# Substitutions in an antibody Fv against a Treponema HPt domain-containing protein

The target is an HPt domain-containing protein from Treponema sp.

Target sequence (residues named without a prefix): MDLCETLATINVDIEEALGRFMGNKDLLVMMYKKMPDSINKNKDIIPDIQAGNIDAAIQKAHTLKGNMGNLSIKPMYEAYAKITEQLRAGDTAGATEGVNAIQDYQNKLLEILANC

Starting Fv (heavy chain H: and light chain L:, each numbered sequentially): VH: QVQLTESGPGLVAPSQSLSITCTVSGFSETNYVDHWVRQPPGKGLEWLVVILTNGIAFYNSALKSRLSISKDNSKSQVFLKMNSLQTDDTAMYYCARAAREAYWGQGTTLTVSS VL: DIELTQSPATLSVTPGDSVSLSCRASQSVKNNLHWYQQKSHESPRLLIKYVSELASGIPSRFSGSGSGTDFTLSINSVETEDFGMYFCQQGTGSTYTFGGGTKLEIK

A model of the two together, with the target as the first chain:
């Protein structure tokens, strides 16, 4: 299976994403291949929460939300949208739970992208 | 209902710069990509640029040195700038916003004439 | 960059005729070839995506075929609302190109 077919099996809405790019699959694939670096740059949300750096945690969660939304990576988009709202409301316990809950999905995505 | 409206200067002298604004209304999705396309009179379409919600942009390689794009997500506006205009930049300029479907504006005419 | 060459530049037909429009790419675009319709004084409208998949709301008299570098848009029994411009479009790498267009006009 090609990358887009594989991503579709884990609730990435490939049809929606391709529509955004006016059918340019090469550009879409290029953007998917940039996601490991984006995830790595923004991975340390829980350490920021534990250190009291809530604004930094918000910025990381919001960046992941935006990037996942543009590429229709629905489970991560929804998770980080909720995490962003929880952090803005002061619900650091809920945000920590949300980050932990999405890690298995996120690791599966990273594995798929590493093998392309 | 989604509406895109292009707004620009209409007439510009050669060597000057173009600035066109695309204003979007009635659009409810938070995730989208915006495109600019132009069409010289009586001719075909030429893609110019695409910009993602997060501000990442990709340009037509032949025009990249003269183009820039930016956006204000809070106002649902996209801005196209083109420098060093020449008469062959005369065209209808369209914006398009795409999520699962694409919506096009009606276009705005730019005439570059001395 | 990939150039798309459309032929003929103009097709003059009578309603009810069947027609084919050609698009040739300077190098392979695989199946990443799309067709747009543009009626007079209107913005472009997506007609066919990925060579042969009809866009939402497009009548079944439209069809597409081809692969690689040679593509065809077919209209079976042209109707009066079909007159206008037809453009092929591709996106590969980080760019997009359109063909020069074929004008479908009444004979």
């Amino acid at each position: 299976m090609d990358l887009c077919e594989t991503l579709a099996t884990i609730n990435v809405d490939i049809e929606e994403a391709l529509g955004r790019f006016m059918g340019n699959k090469d550009l879409l694939v290029m953007m998917y291949k940039k996601m490991p670096d984006s995830i790595n740059k923004n991975k340390d949300i829980i350490p920021d929460i534990q250190a009291g750096n809530i604004d930094a945690a918000i910025q990381k969660a919001h960046t992941l939300k935006g990037n996942m939304g543009n590429l229709s990576i629905k489970p991560m988009y929804e998770a980080y949208a909720k995490i962003t709202e929880q952090l803005r409301a002061g619900d650091t316990a809920g945000a920590t739970e949300g980050v932990n809950a999405i890690q298995d999905y996120q690791n599966k995505l990273l594995e798929i992208l590493a093998n392309c | 209902q989604v509406q895109l409206t292009e707004s620009g200067p209409g007439l510009v002298a050669p060597s000057q710069s173009l600035s066109i604004t695309c204003t979007v209304s009635g659009f409810s999705e938070t995730n989208y990509v915006d495109h600019w396309v132009r069409q010289p009179p009586g001719k075909g379409l030429e893609w110019l640029v695409v910009i993602l919600t997060n501000g990442i942009a990709f340009y037509n390689s032949a025009l990249k040195s003269r183009l820039s794009i930016s956006k204000d997500n809070s106002k649902s506006q996209v801005f196209l700038k083109m420098n060093s205009l020449q008469t062959d930049d005369t065209a209808m300029y369209y914006c398009a916003r795409a999520a699962r479907e694409a919506y096009w504006g009606q276009g705005t005419t730019l005439t570059v004439s001395s | 960059d990939i150039e798309l060459t459309q032929s003929p530049a103009t097709l003059s037909v009578t309603p009810g005729d069947s027609v084919s429009l050609s698009c040739r790419a300077s190098q392979s675009v695989k199946n990443n070839l799309h067709w747009y319709q543009q009626k007079s004084h209107e913005s472009p409208r997506l007609l066919i995506k990925y060579v042969s998949e009809l866009a939402s709301g497009i009548p079944s008299r439209f069809s597409g075929s081809g692969s690689g570098t040679d593509f065809t848009l077919s209209i079976n029994s042209v109707e009066t609302e079909d007159f206008g411009m037809y453009f092929c479009q591709q996106g590969t790498g980080s760019t997009y190109t359109f063909g020069g267009g074929t004008k479908l006009e009444i004979k």

The structures and binding outcomes described here all come from computational prediction, not measurement.

## Design 1

The starting Fv, our first working design, receives H:Y32L/V33K/L52F. H:Tyr32 grazes Arg20 and Asn70, H:Val33 rests against Arg20, and H:Leu52 contacts Phe21 and Asn70.

The variant scores far below the working design and is discarded. It cannot be placed reliably on the target, so its contacts are unknown. A lysine beside Arg20 could cause charge repulsion, and phenylalanine may crowd H:52, but neither effect is isolated.

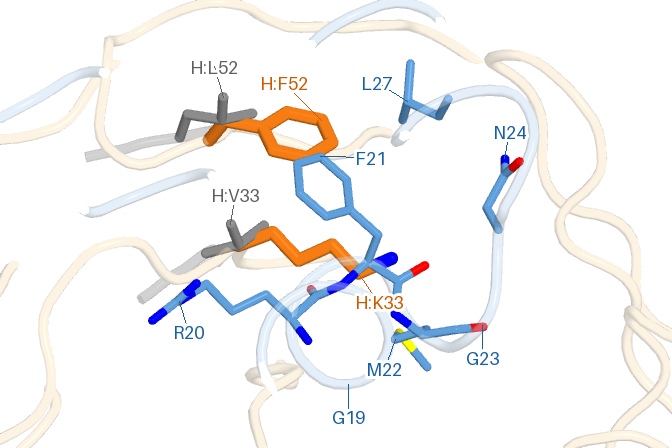
H:V33K/L52F laid onto the earlier pose near Arg20, Phe21 and Met22, with old side chains gray, new ones orange and target residues blue. In every panel, a dashed line is a polar contact in that particular model; the text counts only contacts that most of the models share.

## Design 2

This design combines H:N31Q/T53Y with L:T92H. H:Asn31 hydrogen-bonds through its backbone to Arg20 and touches Gly69 and Tyr77. H:Thr53 bonds to Asn70 through both backbone and side chain, while L:Thr92 only skims Asn24 and Asp26.

Together the substitutions are expected to hurt, and they are dropped. H:Gln31 keeps Gly69 and Tyr77 but loses the Arg20 bond, and H:Tyr53 lies against Asn67 and Asn70 without bonding. The link from H:Thr30 to Tyr77 also disappears, while L:His92 stays peripheral. Lost hydrogen bonds plausibly explain the decline.

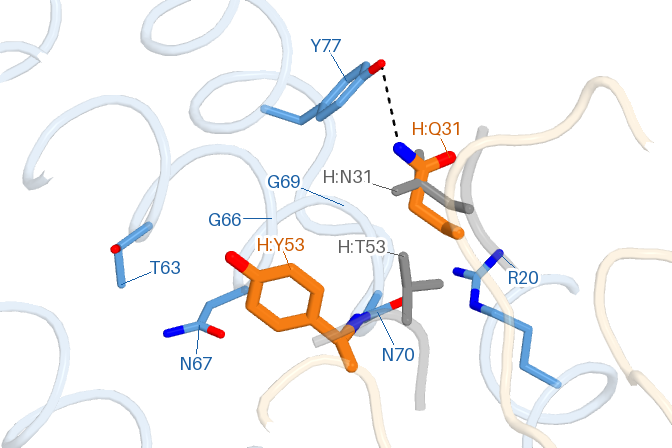
H:N31Q/T53Y with target residues including Arg20, Asn67, Asn70 and Tyr77.

## Design 3

L:S94N changes a CDR-L3 serine in faint contact with Asn24 and Leu27.

The result is about level with the working design, so serine stays. The longer asparagine reaches Met30, but an amide beside a nonpolar side chain probably offers little.

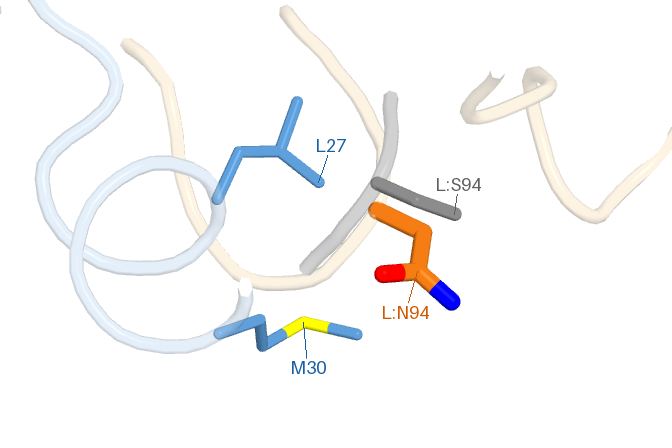
L:S94N beside Leu27 and Met30.

## Design 4

H:Y32R/L52W replaces the CDR-H1 tyrosine near Arg20 and Asn70 and the CDR-H2 leucine that meets Phe21 and Asn70.

The pair scores below the working design and is not kept. H:Trp52 spreads across Met31, Met35, Asn67, Asn70 and Leu71, the H:Arg32 backbone bonds to Asn70, and H:Glu29 forms a salt bridge with Arg20. However, hydrogen bonds from H:Thr30 to Tyr77 and from the H:Thr53 backbone to Asn70 are lost. The large side chains may displace the loops at a cost that the added contacts do not repay.

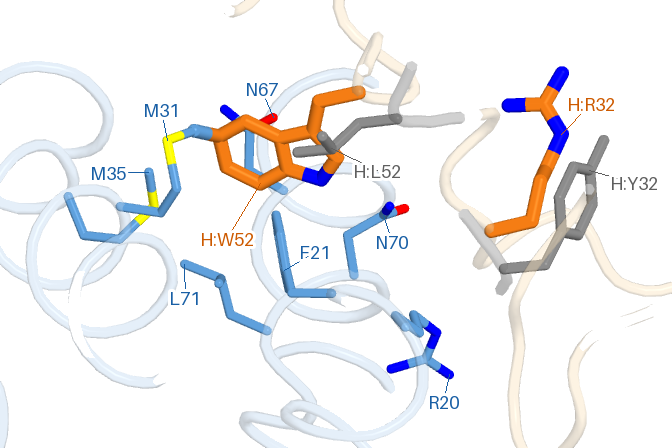
H:Y32R/L52W with target residues including Arg20, Met31, Met35 and Asn70.

## Design 5

H:L52D puts a short, acidic side chain in place of the leucine against Phe21 and Asn70.

This variant scores above the working design and replaces it. H:Asp52 keeps Asn70 but leaves Phe21, while H:Asn31 settles against Arg20 and framework H:Trp47 against Met22. H:Thr30 loses its bond to Tyr77, H:Asn31 its contact there, and H:Thr53 its backbone bond to Asn70. A compact polar group may suit the surroundings of Asn70 better than leucine or an aromatic ring, although these mixed changes do not establish the cause.

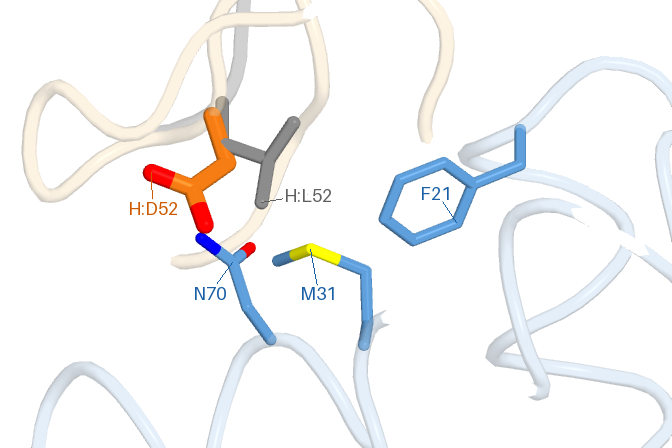
H:L52D near Phe21, Met31 and Asn70.

## Design 6

H:A96T and L:Q89I alter residues in CDR-H3 and CDR-L3 that each brush Met22.

Predicted binding is essentially unchanged, and neither is retained. H:Thr96 makes no consistent target contact, and L:Ile89 remains marginal. Hydrogen bonds appear elsewhere to Tyr77, Asn70 and the Thr63 backbone, perhaps offset by lost packing around Arg20 and Met22.

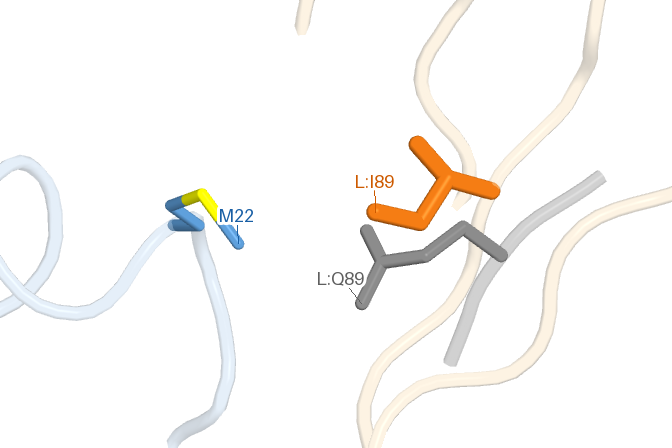
L:Q89I beside Met22.

## Design 7

H:T30Q/F58M/A98D spans the three heavy-chain CDRs. H:Thr30 now only grazes Tyr77, H:Phe58 covers Leu27 and Met31, and H:Ala98 sits against Arg20 and Met22.

The combination is expected to hurt greatly and is rejected. H:Gln30 bonds to Lys65, H:Met58 touches Leu27 and Met30 but not Met31, and H:Asp98 retains only Arg20, without a salt bridge. H:Asn31 also loses its hold on Arg20. Removing an aromatic ring from a hydrophobic patch and placing a charge near Met22 are both plausible costs, which cannot be separated here.

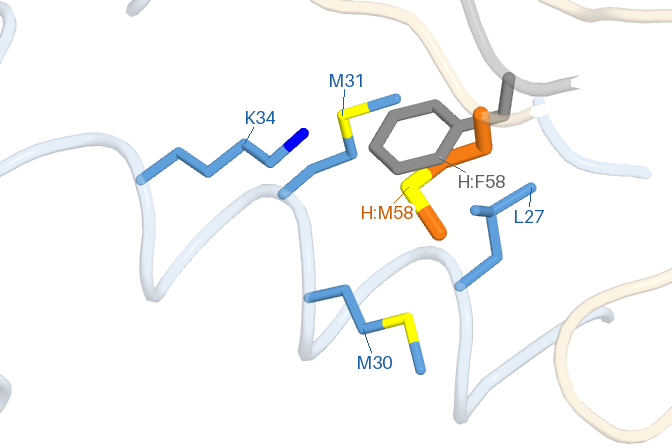
H:F58M with Leu27, Met30, Met31 and Lys34.

## Design 8

L:G93D adds an acidic side chain to a CDR-L3 position loosely touching Asn24, Asp26, Leu27 and Met30.

It scores about the same as the working design, which keeps glycine. The L:Asp93 backbone bonds to Asp26, but the two negative charges also come close. Attraction and repulsion may roughly cancel.

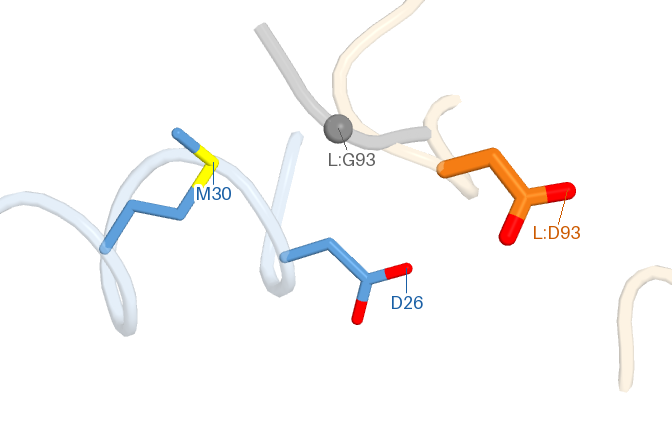
L:G93D near Asp26 and Met30.

## Design 9

L:Q89F exchanges the glutamine at the edge of Met22 for an aromatic residue.

No clear gain or loss is predicted, and glutamine remains. The ring does meet Met22, while H:Ala99 gains a backbone bond with Arg20 and H:Arg100 a salt bridge with Asp13. Possibly balancing these, H:Glu29 approaches the like-charged Glu16, and the heavy chain loses some packing on Arg20, Phe21 and Met22.

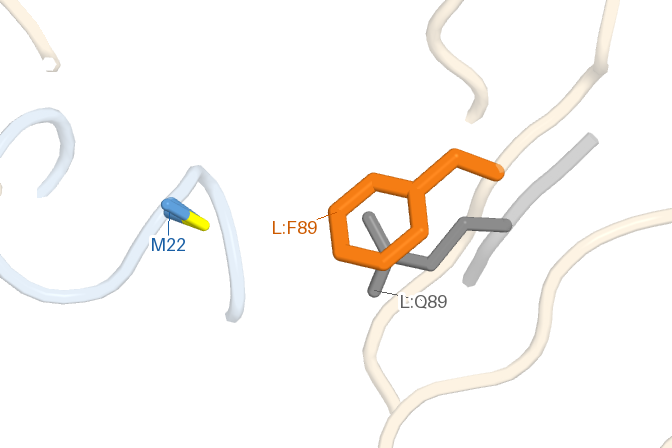
L:Q89F beside Met22.

## Design 10

H:A99L is paired with L:Y50R. The CDR-H3 alanine lightly touches Gly19 and Arg20, and the CDR-L2 tyrosine lies over Gly23.

The design roughly ties with the working design and is set aside. L:Arg50 forms a salt bridge with Glu15 and contacts Leu18, H:Leu99 bonds backbone to backbone with Arg20, and H:Arg100 pairs with Asp13. Packing around Arg20 and Met22 thins, however. Salt bridges must compete with water, so these may only make up for that loss.

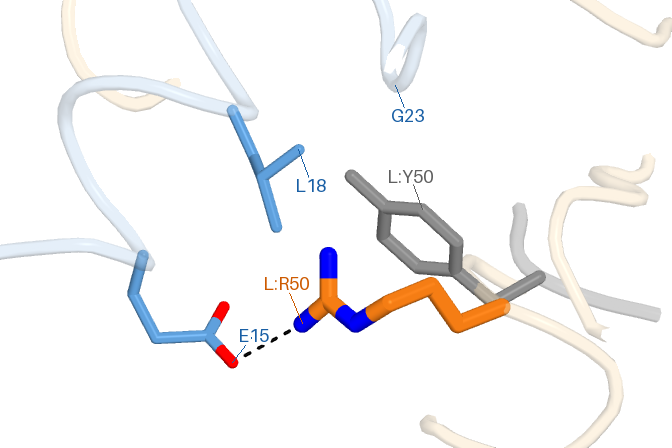
L:Y50R with Glu15, Leu18 and Gly23.

## Design 11

H:I56V shortens a CDR-H2 side chain that leans on Met31.

The substitution is expected to be neutral and is not adopted. Valine still reaches Met31, suggesting that either branched hydrophobic residue can serve. Elsewhere, H:Arg100 gains contact with Glu16 and H:Thr53 loses its bond to Asn70.

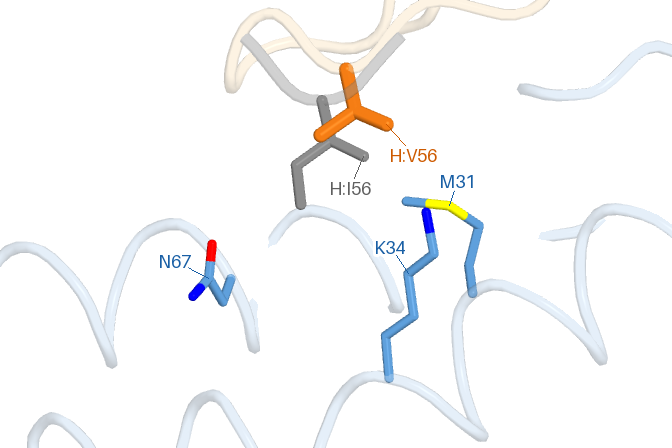
H:I56V near Met31, Lys34 and Asn67.

## Design 12

H:N54R replaces a CDR-H2 asparagine that nestles against Gly66 and Asn67, hydrogen-bonding to the Gly66 backbone and to Asn67.

The outcome hardly differs, so the working design stands. Arginine touches Asn67 without either bond. New contacts elsewhere may compensate, including a bond from H:Asn31 to the Asn70 backbone and packing between H:Asp52 and Met31.

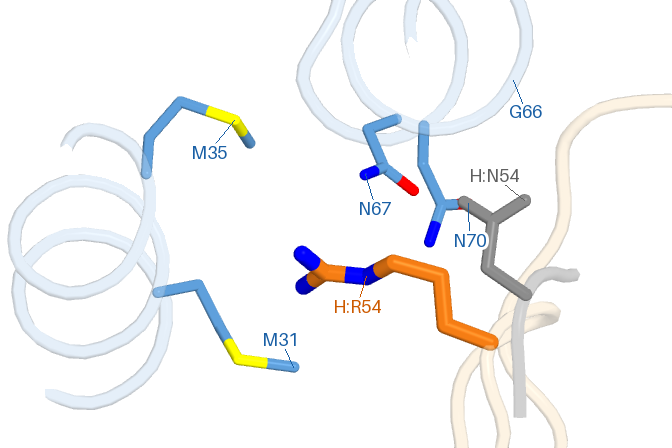
H:N54R with target residues including Gly66, Asn67 and Asn70.

## Design 13

H:T53S and L:G91S introduce a serine into each chain. H:Thr53 hydrogen-bonds to Asn70, while L:Gly91 in CDR-L3 scarcely reaches Asn24.

The pair is expected to help, and both join H:L52D in the working design. H:Ser53 preserves the Asn70 bond, and L:Ser91 bonds to the Gly23 backbone while fitting against Asn24. L:Ser94 gains Met30, although H:Arg100 loses a salt bridge with Glu16 and L:Tyr96 its packing against Phe21. A small hydroxyl group gripping the target's loop is an attractive explanation, but neither serine is tested alone.

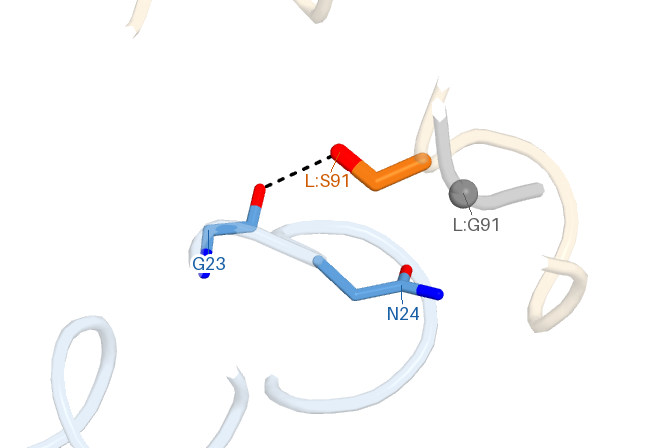
L:G91S beside Gly23 and Asn24.

## Design 14

Here H:N31G/A98M accompanies L:Y96I. H:Asn31 contacts Arg20, Gly69 and Asn70, with a backbone bond to Arg20, and H:Ala98 touches Arg20 and Met22. In CDR-L3, L:Tyr96 bonds to the Phe21 backbone and rests on Asn24 and Leu27.

Scoring above the working design, this variant takes its place. H:Gly31 makes only light contact, H:Met98 keeps both of alanine's partners, and L:Ile96 gives up the hydrogen bond but meets Met22, Asn24 and Leu27. H:Trp47 now reaches Leu27, H:Val50 reaches Phe21, and H:Asp52 reaches Met31, while some light-chain contacts with Gly23, Asp26 and Met30 lapse. The substitutions may jointly let the hydrophobic surfaces fit more closely.

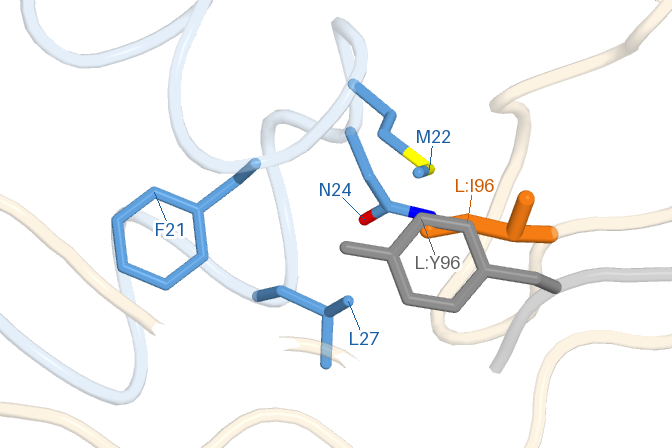
L:Y96I with Phe21, Met22, Asn24 and Leu27.

## Design 15

H:T30R/H35R places two arginines in CDR-H1. H:Thr30 touches Lys65 and bonds to Tyr77, while H:His35 bonds to the Arg20 backbone and lies against Phe21 and Met22.

This design scores far below the working design and is discarded. No dependable binding geometry emerges, so any reason is tentative. Arginine may be too long and too charged for the site beside Phe21 and Met22, and at H:30 it could repel Lys65.

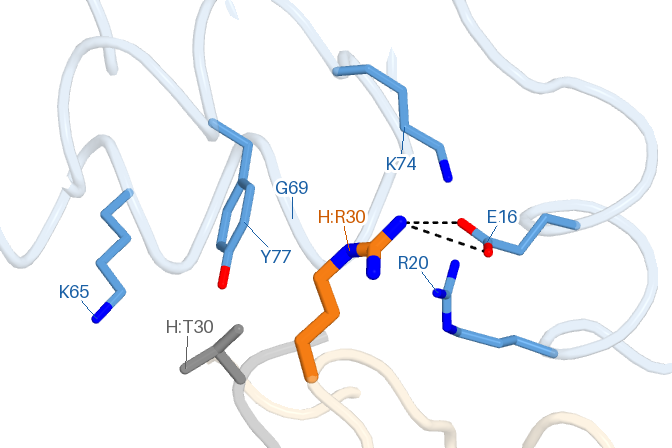
H:T30R with target residues including Arg20, Lys65, Lys74 and Tyr77.

## Design 16

L:T95I changes a CDR-L3 threonine whose backbone hydrogen-bonds to Asn24.

It scores on a par with the working design, and threonine is retained. Isoleucine only brushes Asn24, so this particular bond appears dispensable, perhaps because neighboring residues also hold Asn24.

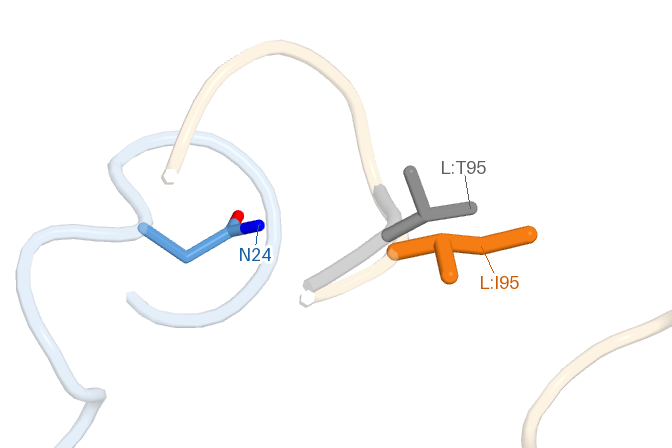
L:T95I beside Asn24.

## The resulting Fv

Design 14 is the best overall, carrying H:N31G/L52D/T53S/A98M and L:G91S/Y96I. It scores far above the starting Fv, and its interface is predicted with confidence.

Final sequence: VH: QVQLTESGPGLVAPSQSLSITCTVSGFSETGYVDHWVRQPPGKGLEWLVVIDSNGIAFYNSALKSRLSISKDNSKSQVFLKMNSLQTDDTAMYYCARMAREAYWGQGTTLTVSS VL: DIELTQSPATLSVTPGDSVSLSCRASQSVKNNLHWYQQKSHESPRLLIKYVSELASGIPSRFSGSGSGTDFTLSINSVETEDFGMYFCQQSTGSTITFGGGTKLEIK

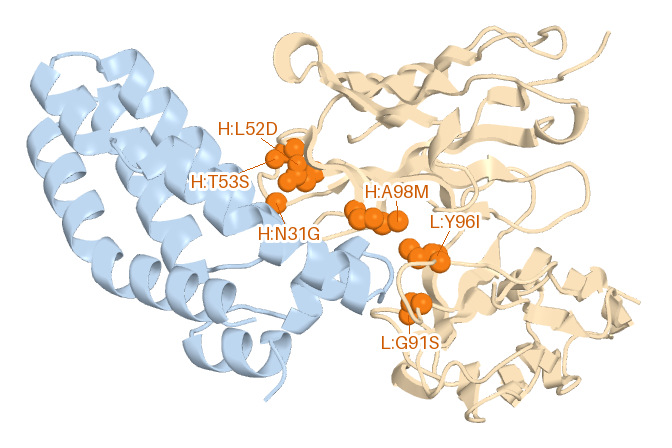
The final complex, with the target pale blue, the binder pale orange and side chains that differ from the start as orange spheres.

## What this target wants from a binder

The predictions favor a close, largely hydrophobic fit around Arg20, Phe21 and Met22. H:Val33, H:Val50, H:Met98, L:Ile96 and L:Phe98 supply the packing, while H:His35 and L:Gln89 hydrogen-bond to the target backbone. On the adjoining helix, Leu27, Met30 and Met31 are covered by aromatic H:Trp47 and H:Phe58 and a branched residue, isoleucine or valine, at H:56.

Around this core, the predictions favor small polar residues. These include aspartate at H:52, the only substitution expected to help when tested alone, and H:Ser53 and H:Asn54 facing Asn70 and Asn67. L:Ser91 and the CDR-L3 backbone engage Gly23 and Asn24. Extra peripheral salt bridges bring no evident net benefit.

The predictions disfavor combinations that put bulky aromatics at H:52 or H:53, introduce charges at H:33, H:35 or H:98, or remove the H:Phe58 ring. Each of these appears only alongside other substitutions, so its individual cost remains uncertain.